# Substitutions in an antibody Fv against a P-II family protein

The target is a member of the P-II family of nitrogen regulatory proteins.

Target sequence: MSIDRKYDLIVTIINHGDSDIVMEAAKGAGATGGTVLTARGLGSKEAEKFFGISIQPEKEVVLIVVKKDIKKDIMHAVCNAAGLNTKASGISFSLPIDDVIGIASIEKF

Starting Fv: VH: QVQLVQSGAEVKKPGSSVKVSCKASGGTVSYWALNWVRQAPGQGLEWMGGIIIKEGTTNYAQKFQGRVTITADKSTSTAYMELSSLRSEDTAVYYCARDFYPGKLNSADFDVWGQGTTVTVSS VL: QSVLTQPPSASGTPGQRVTISCSGSSSNIGSNGVNWYQQLPGTAPKLLIYDNDYIKSGVPDRFSGSKSGTSASLAISGLQSEDEADYYCAALDSDLDGAVFGGGIKLTVL

The site lay on helices, in one stretch from target D20 to A29 and another from D69 to N80. It combined acidic side chains (D20, E24, D69, D73), small residues (A25, G28, A29, A77), the hydrophobic I21 and I70, and the polar K72, H76 and N80.

Antibody residues are marked VH or VL and numbered sequentially along each chain, not by an antibody scheme. All structures and binding changes here were computed, and none was checked by experiment.

## Round 1: VH W32→Y and VL S57→H

With VH W32→Y and VL S57→H, the modelled interaction grew stronger than in the starting design. In CDR-H1, the tryptophan had rested against target E24 and G28, whereas the tyrosine hydrogen-bonded to the E24 backbone. In CDR-L2, the histidine kept the serine's contact with target I70 and its backbone hydrogen bond to D73. It also reached target D69, bonding to that residue's backbone.

Either new polar contact could have helped. Both substitutions were carried forward, and this variant became the current lead.

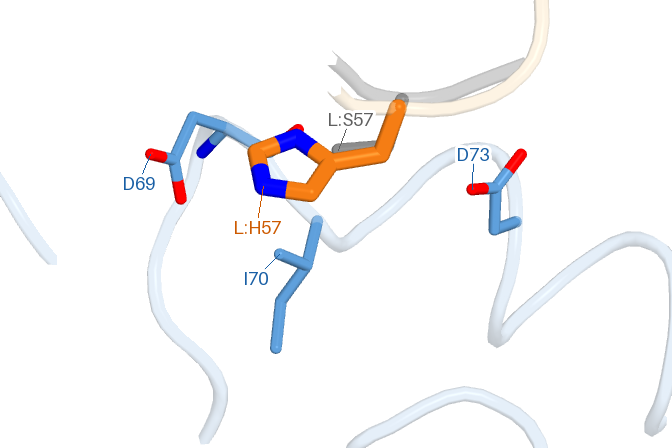
VL S57→H beside target D69, I70 and D73, with the old side chain gray, the new one orange and target residues blue. Dashes in these pictures mark polar contacts in a single prediction; the discussion ignores those that don't recur across predictions.

## Round 2: VH Y32→F and VL H57→S

Pairing VH Y32→F with the reversion VL H57→S left the modelled interaction about as strong as the current lead's. Phenylalanine, which lacks a hydroxyl, gave up the bond to the target E24 backbone and lay against G28. The serine lost target D69 but held I70 and D73.

Elsewhere, VH T28 gained a hydrogen bond to target E24, and VH Y101 lost touch with target A77. Gains and losses may have cancelled. Neither substitution was kept.

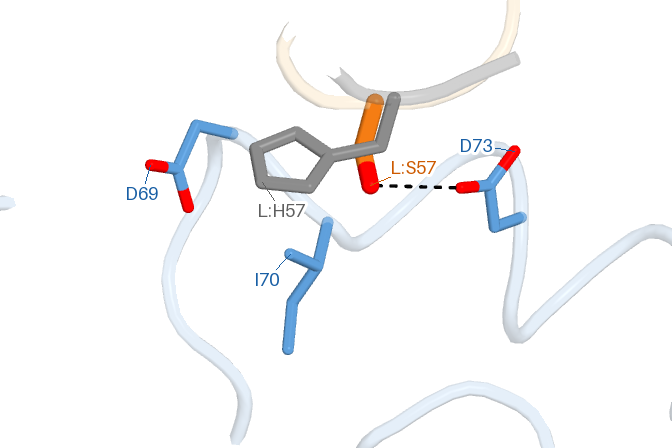
VL H57→S with target D69, I70 and D73.

## Round 3: VH Y101→N and VL H57→R

VH Y101→N and VL H57→R made the modelled interaction far weaker, and both were dropped. The variant could not be placed reliably on the target, so only the old contacts offer clues.

In CDR-H3, the tyrosine had hydrogen-bonded to target H76 and lain across H76, A77 and N80, a surface that asparagine is probably too small to cover. Arginine might seem suited to the acidic target D69 and D73, but its own effect could not be separated.

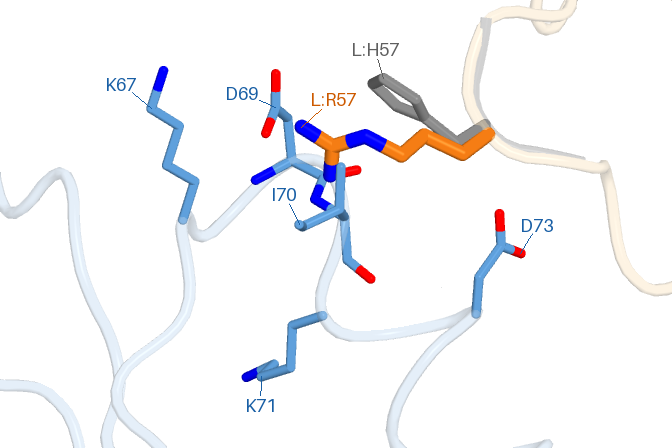
VL H57→R laid onto the earlier design's pose, near target K67, D69, I70, K71 and D73.

## Round 4: VH Y32→F and VL L92→W

VH Y32→F returned alongside VL L92→W, and the modelled interaction strengthened. The phenylalanine exchanged a hydrogen bond to the target backbone for close contact with target E24 and G28. Glycine leaves an open patch on a helix where a flat ring can settle. VH Y101 again lost its contact with target A77.

In CDR-L3, neither leucine nor tryptophan touched the target consistently. The larger ring may have braced neighbouring loops, though the contacts do not show this. Both substitutions entered the current lead.

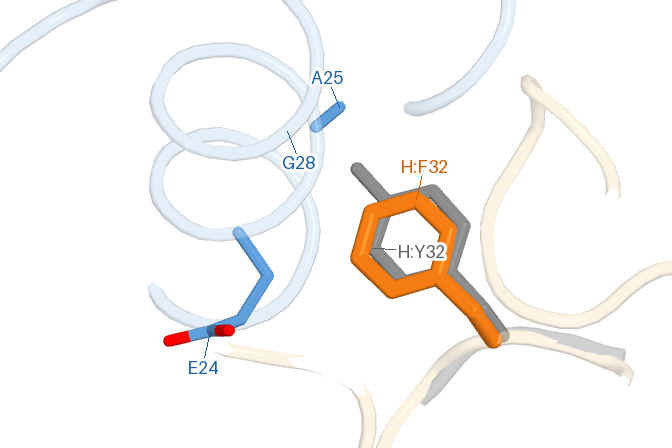
VH Y32→F beside target E24, A25 and G28.

## Round 5: VH R98→Y and VH P102→G

A much weaker modelled interaction followed VH R98→Y and VH P102→G, both in CDR-H3. No dependable binding geometry emerged, and the current lead stood.

The arginine had touched target G28 and hydrogen-bonded to its backbone, while the proline had sat against target I21 and A25. Tyrosine may have been unable to reproduce that bond. Glycine removes nonpolar surface and loosens a loop, so either change could have been costly.

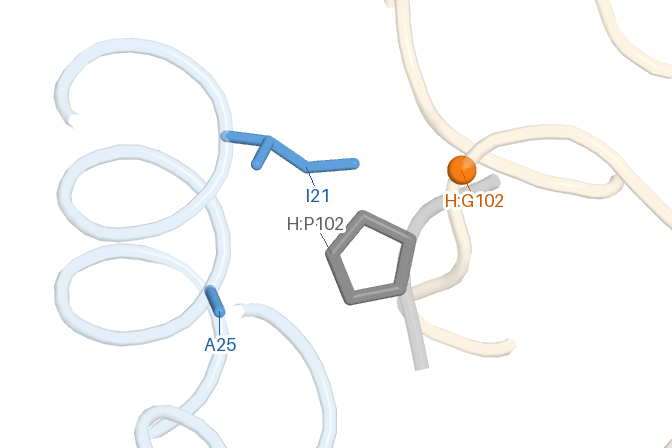
VH P102→G laid onto the earlier design's pose, with target I21 and A25.

## Round 6: VH F100→I and VL Y54→A

Combining VH F100→I with VL Y54→A sharply weakened the modelled interaction and left the antibody's placement uncertain. The CDR-H3 phenylalanine had bridged both stretches of the site, touching target A29, D73 and A77. The CDR-L2 tyrosine had leaned on target H76.

Isoleucine is hydrophobic but branched and shorter than phenylalanine, and alanine retains little of tyrosine's surface. Loss of aromatic fit at either position is a plausible cause. The pair was discarded.

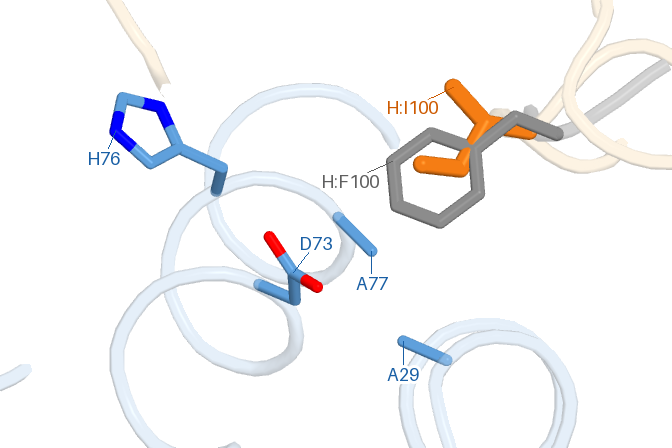
VH F100→I among target A29, D73, H76 and A77.

## Round 7: VH R98→N and VH F100→I

When VH R98→N accompanied VH F100→I, the modelled interaction again became far weaker, and neither was retained. The prediction gave no trustworthy complex.

Asparagine can donate a hydrogen bond, but it may have fallen short of the target G28 backbone that arginine reached. Isoleucine's presence in a second large loss cast suspicion on it, although each time another contacting residue had changed too.

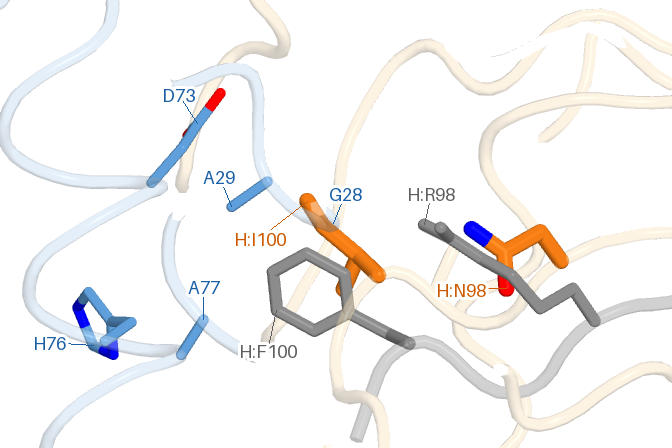
VH F100→I and VH R98→N with target G28, A29, D73, H76 and A77.

## Round 8: VL Y50→F and VL Y54→R

VL Y50→F together with VL Y54→R weakened the modelled interaction greatly, with no convincing arrangement of the partners. The current lead was unchanged.

VL Y50, a framework residue, had touched target D73 and H76 and hydrogen-bonded to D73. Phenylalanine preserves the ring but lacks the hydroxyl for such a bond. At VL 54, arginine replaced a ring beside target H76 with a flexible positive side chain, perhaps unwelcome near target K72.

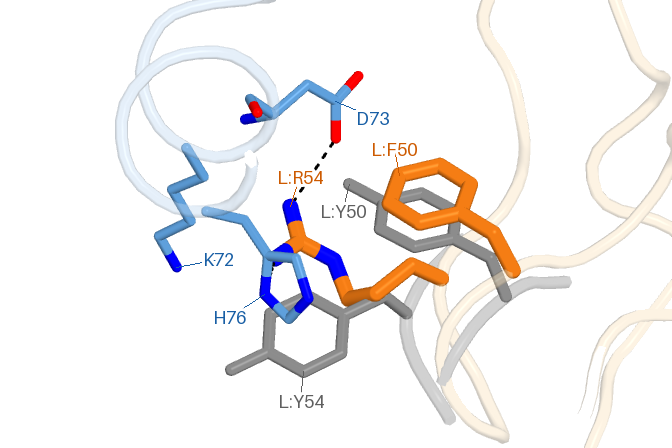
VL Y50→F and VL Y54→R near target K72, D73 and H76.

## Round 9: VH Y101→N and VL D51→Q

After VH Y101→N and VL D51→Q, the modelled interaction was much weaker, so both were set aside. The new contacts could not be assigned with confidence.

Both original residues had touched and hydrogen-bonded to target H76, one from CDR-H3 and the other from CDR-L2, and the tyrosine had also met target N80. The replacements were still polar, but their altered reach, and the lost charge at VL 51, probably disturbed the fit around the histidine.

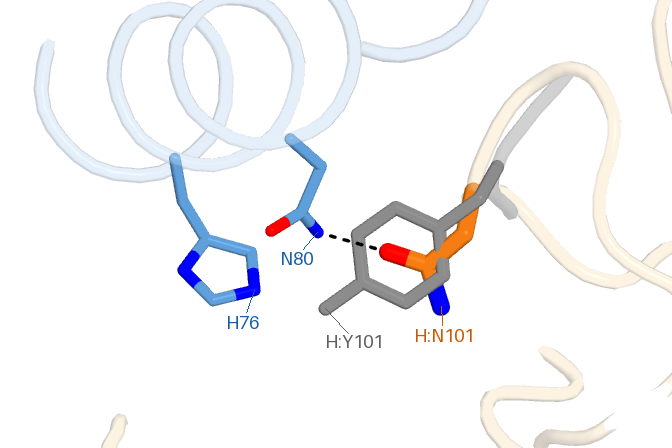
VH Y101→N beside target H76 and N80.

## Round 10: VH P102→A and VL Y54→P

Introducing VH P102→A and VL Y54→P produced a far weaker modelled interaction and no well-defined complex. Neither went forward.

Alanine offered a smaller side chain to target I21 and A25. Proline at VL 54 removed the aromatic contact with target H76 and may also have distorted CDR-L2, since it restricts the backbone and lacks an amide hydrogen. This round alone could not apportion the loss.

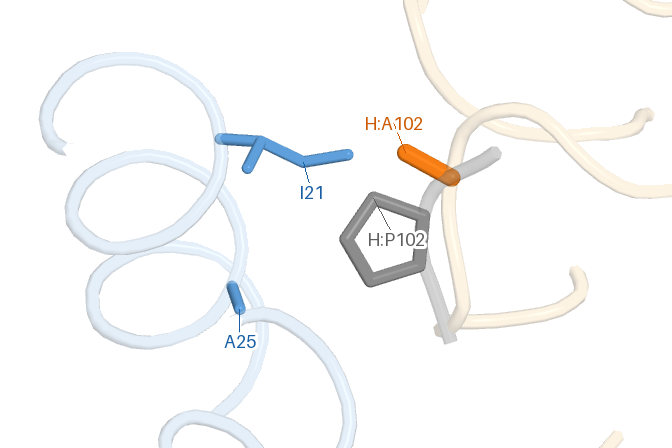
VH P102→A laid onto the earlier design's pose, near target I21 and A25.

## Round 11: VL G33→A and VL H57→S

VL G33→A and VL H57→S made little difference to the modelled interaction, and the current lead stayed. VL 33, in CDR-L1, had no lasting target contact in either form.

This time the serine preserved the hydrogen bonds to target D69 and D73 and the contact with I70, losing only the histidine's close fit against D69. That suggests the ring was not essential here.

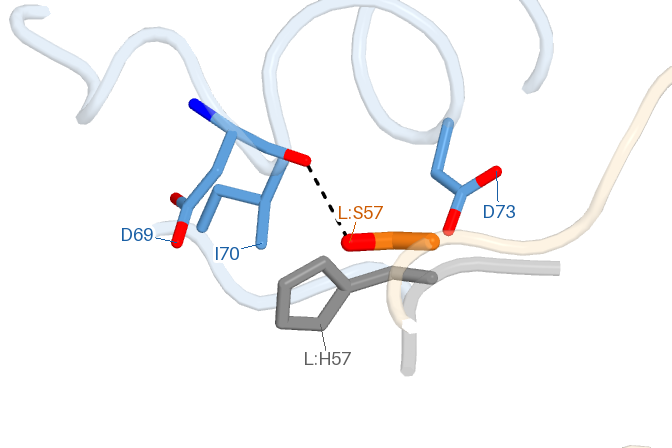
VL H57→S next to target D69, I70 and D73.

## Round 12: VH I53→L and VH P102→A

With VH I53→L and VH P102→A, the modelled interaction got stronger, and both joined the current lead. Alanine met target I21 and A25 just as proline had, and VH 53 in CDR-H2 made no consistent contact before or after. The contacts therefore do not explain the gain.

Because alanine was tolerated here, VL Y54→P became the likelier cause of the loss in round 10.

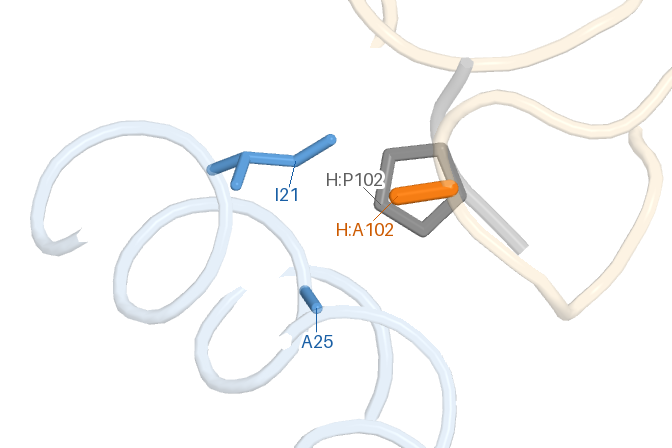
VH P102→A with target I21 and A25.

## Round 13: VH Y101→H and VL Y50→W

The aromatic exchanges VH Y101→H and VL Y50→W left the modelled interaction far weaker and were not adopted. How this variant sat on the target remained unresolved.

Histidine may not have spanned target H76 and N80 as tyrosine did. Tryptophan lacks the hydroxyl suited to target D73, and its bulk could have crowded H76. Keeping both positions aromatic was evidently not enough.

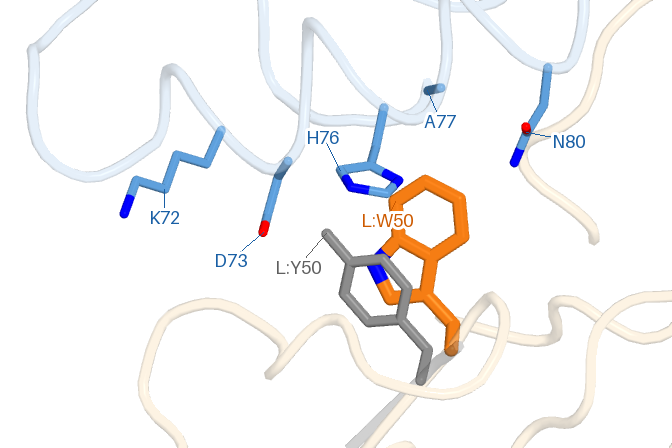
VL Y50→W among target K72, D73, H76, A77 and N80.

## Round 14: VH D99→N and VL I55→R

VH D99→N and VL I55→R strengthened the modelled interaction, and both were kept. VH 99 in CDR-H3 had no stable target contact with either side chain, and VL 55 in CDR-L2 only grazed target D73 before and after.

The contacts shifted elsewhere. VH S30 gained backbone and side-chain hydrogen bonds to target E24, and VH Y31 reached target D20. Hydrogen bonds from VH T28 to target E24 and from VH Y101 to target H76 disappeared, as did the contact between VH A102 and target I21. Both substitutions made the antibody's net charge more positive, which may suit this acidic site, but neither was tested alone.

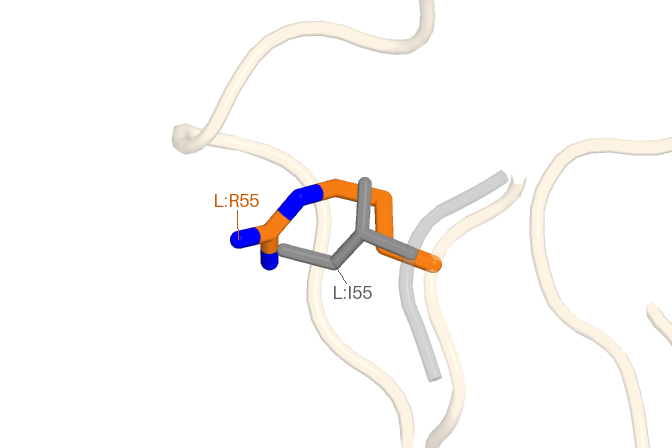
VL I55→R, with no target residue close enough to be drawn.

## The resulting design

The variant from round 14 was the best overall.

Final Fv: VH: QVQLVQSGAEVKKPGSSVKVSCKASGGTVSYFALNWVRQAPGQGLEWMGGIILKEGTTNYAQKFQGRVTITADKSTSTAYMELSSLRSEDTAVYYCARNFYAGKLNSADFDVWGQGTTVTVSS VL: QSVLTQPPSASGTPGQRVTISCSGSSSNIGSNGVNWYQQLPGTAPKLLIYDNDYRKHGVPDRFSGSKSGTSASLAISGLQSEDEADYYCAAWDSDLDGAVFGGGIKLTVL

Relative to the start, it carried VH W32→F, I53→L, D99→N and P102→A, plus VL I55→R, S57→H and L92→W. Its modelled interaction was far stronger than the starting design's, although the interface was predicted with only moderate confidence.

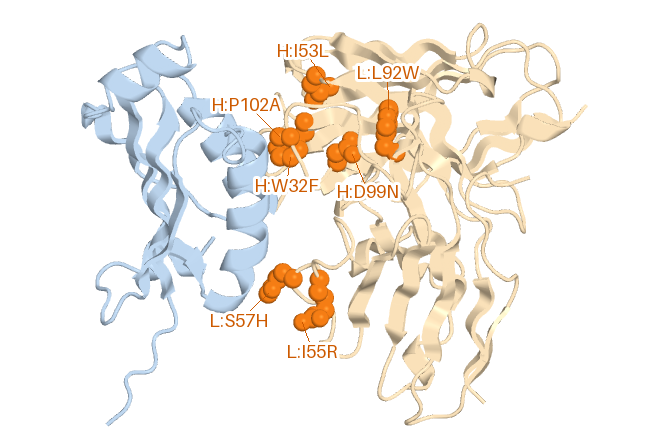
The final complex, with the target pale blue, the binder pale orange and side chains that differ from the start as orange spheres.

## What the predictions favor

At the centre of the site, the predictions favor the original aromatic residues: VH F100 across target A29, D73 and A77, VH Y101 over target H76, A77 and N80, and VL Y50 and Y54 against target H76. Polar anchors surround them. VH R98 bonds to the target G28 backbone, while target D73 takes a hydrogen bond from VL Y50 and a salt bridge from VL K56.

The edges appear more permissive. VH S30, Y31 and F32 supply hydrogen bonds and rings around target E24. VH 102 accepts a compact alanine or proline, and VL 57 accepts histidine or serine, each bonding to target D73 through its backbone. Changes just outside the interface, including a shift toward positive charge, may also help.

The predictions argue against shrinking or reshaping the central aromatics or replacing VH R98. Every variant that did so had a far weaker modelled interaction, even with conservative substitutions, though the paired changes leave each residue's share uncertain.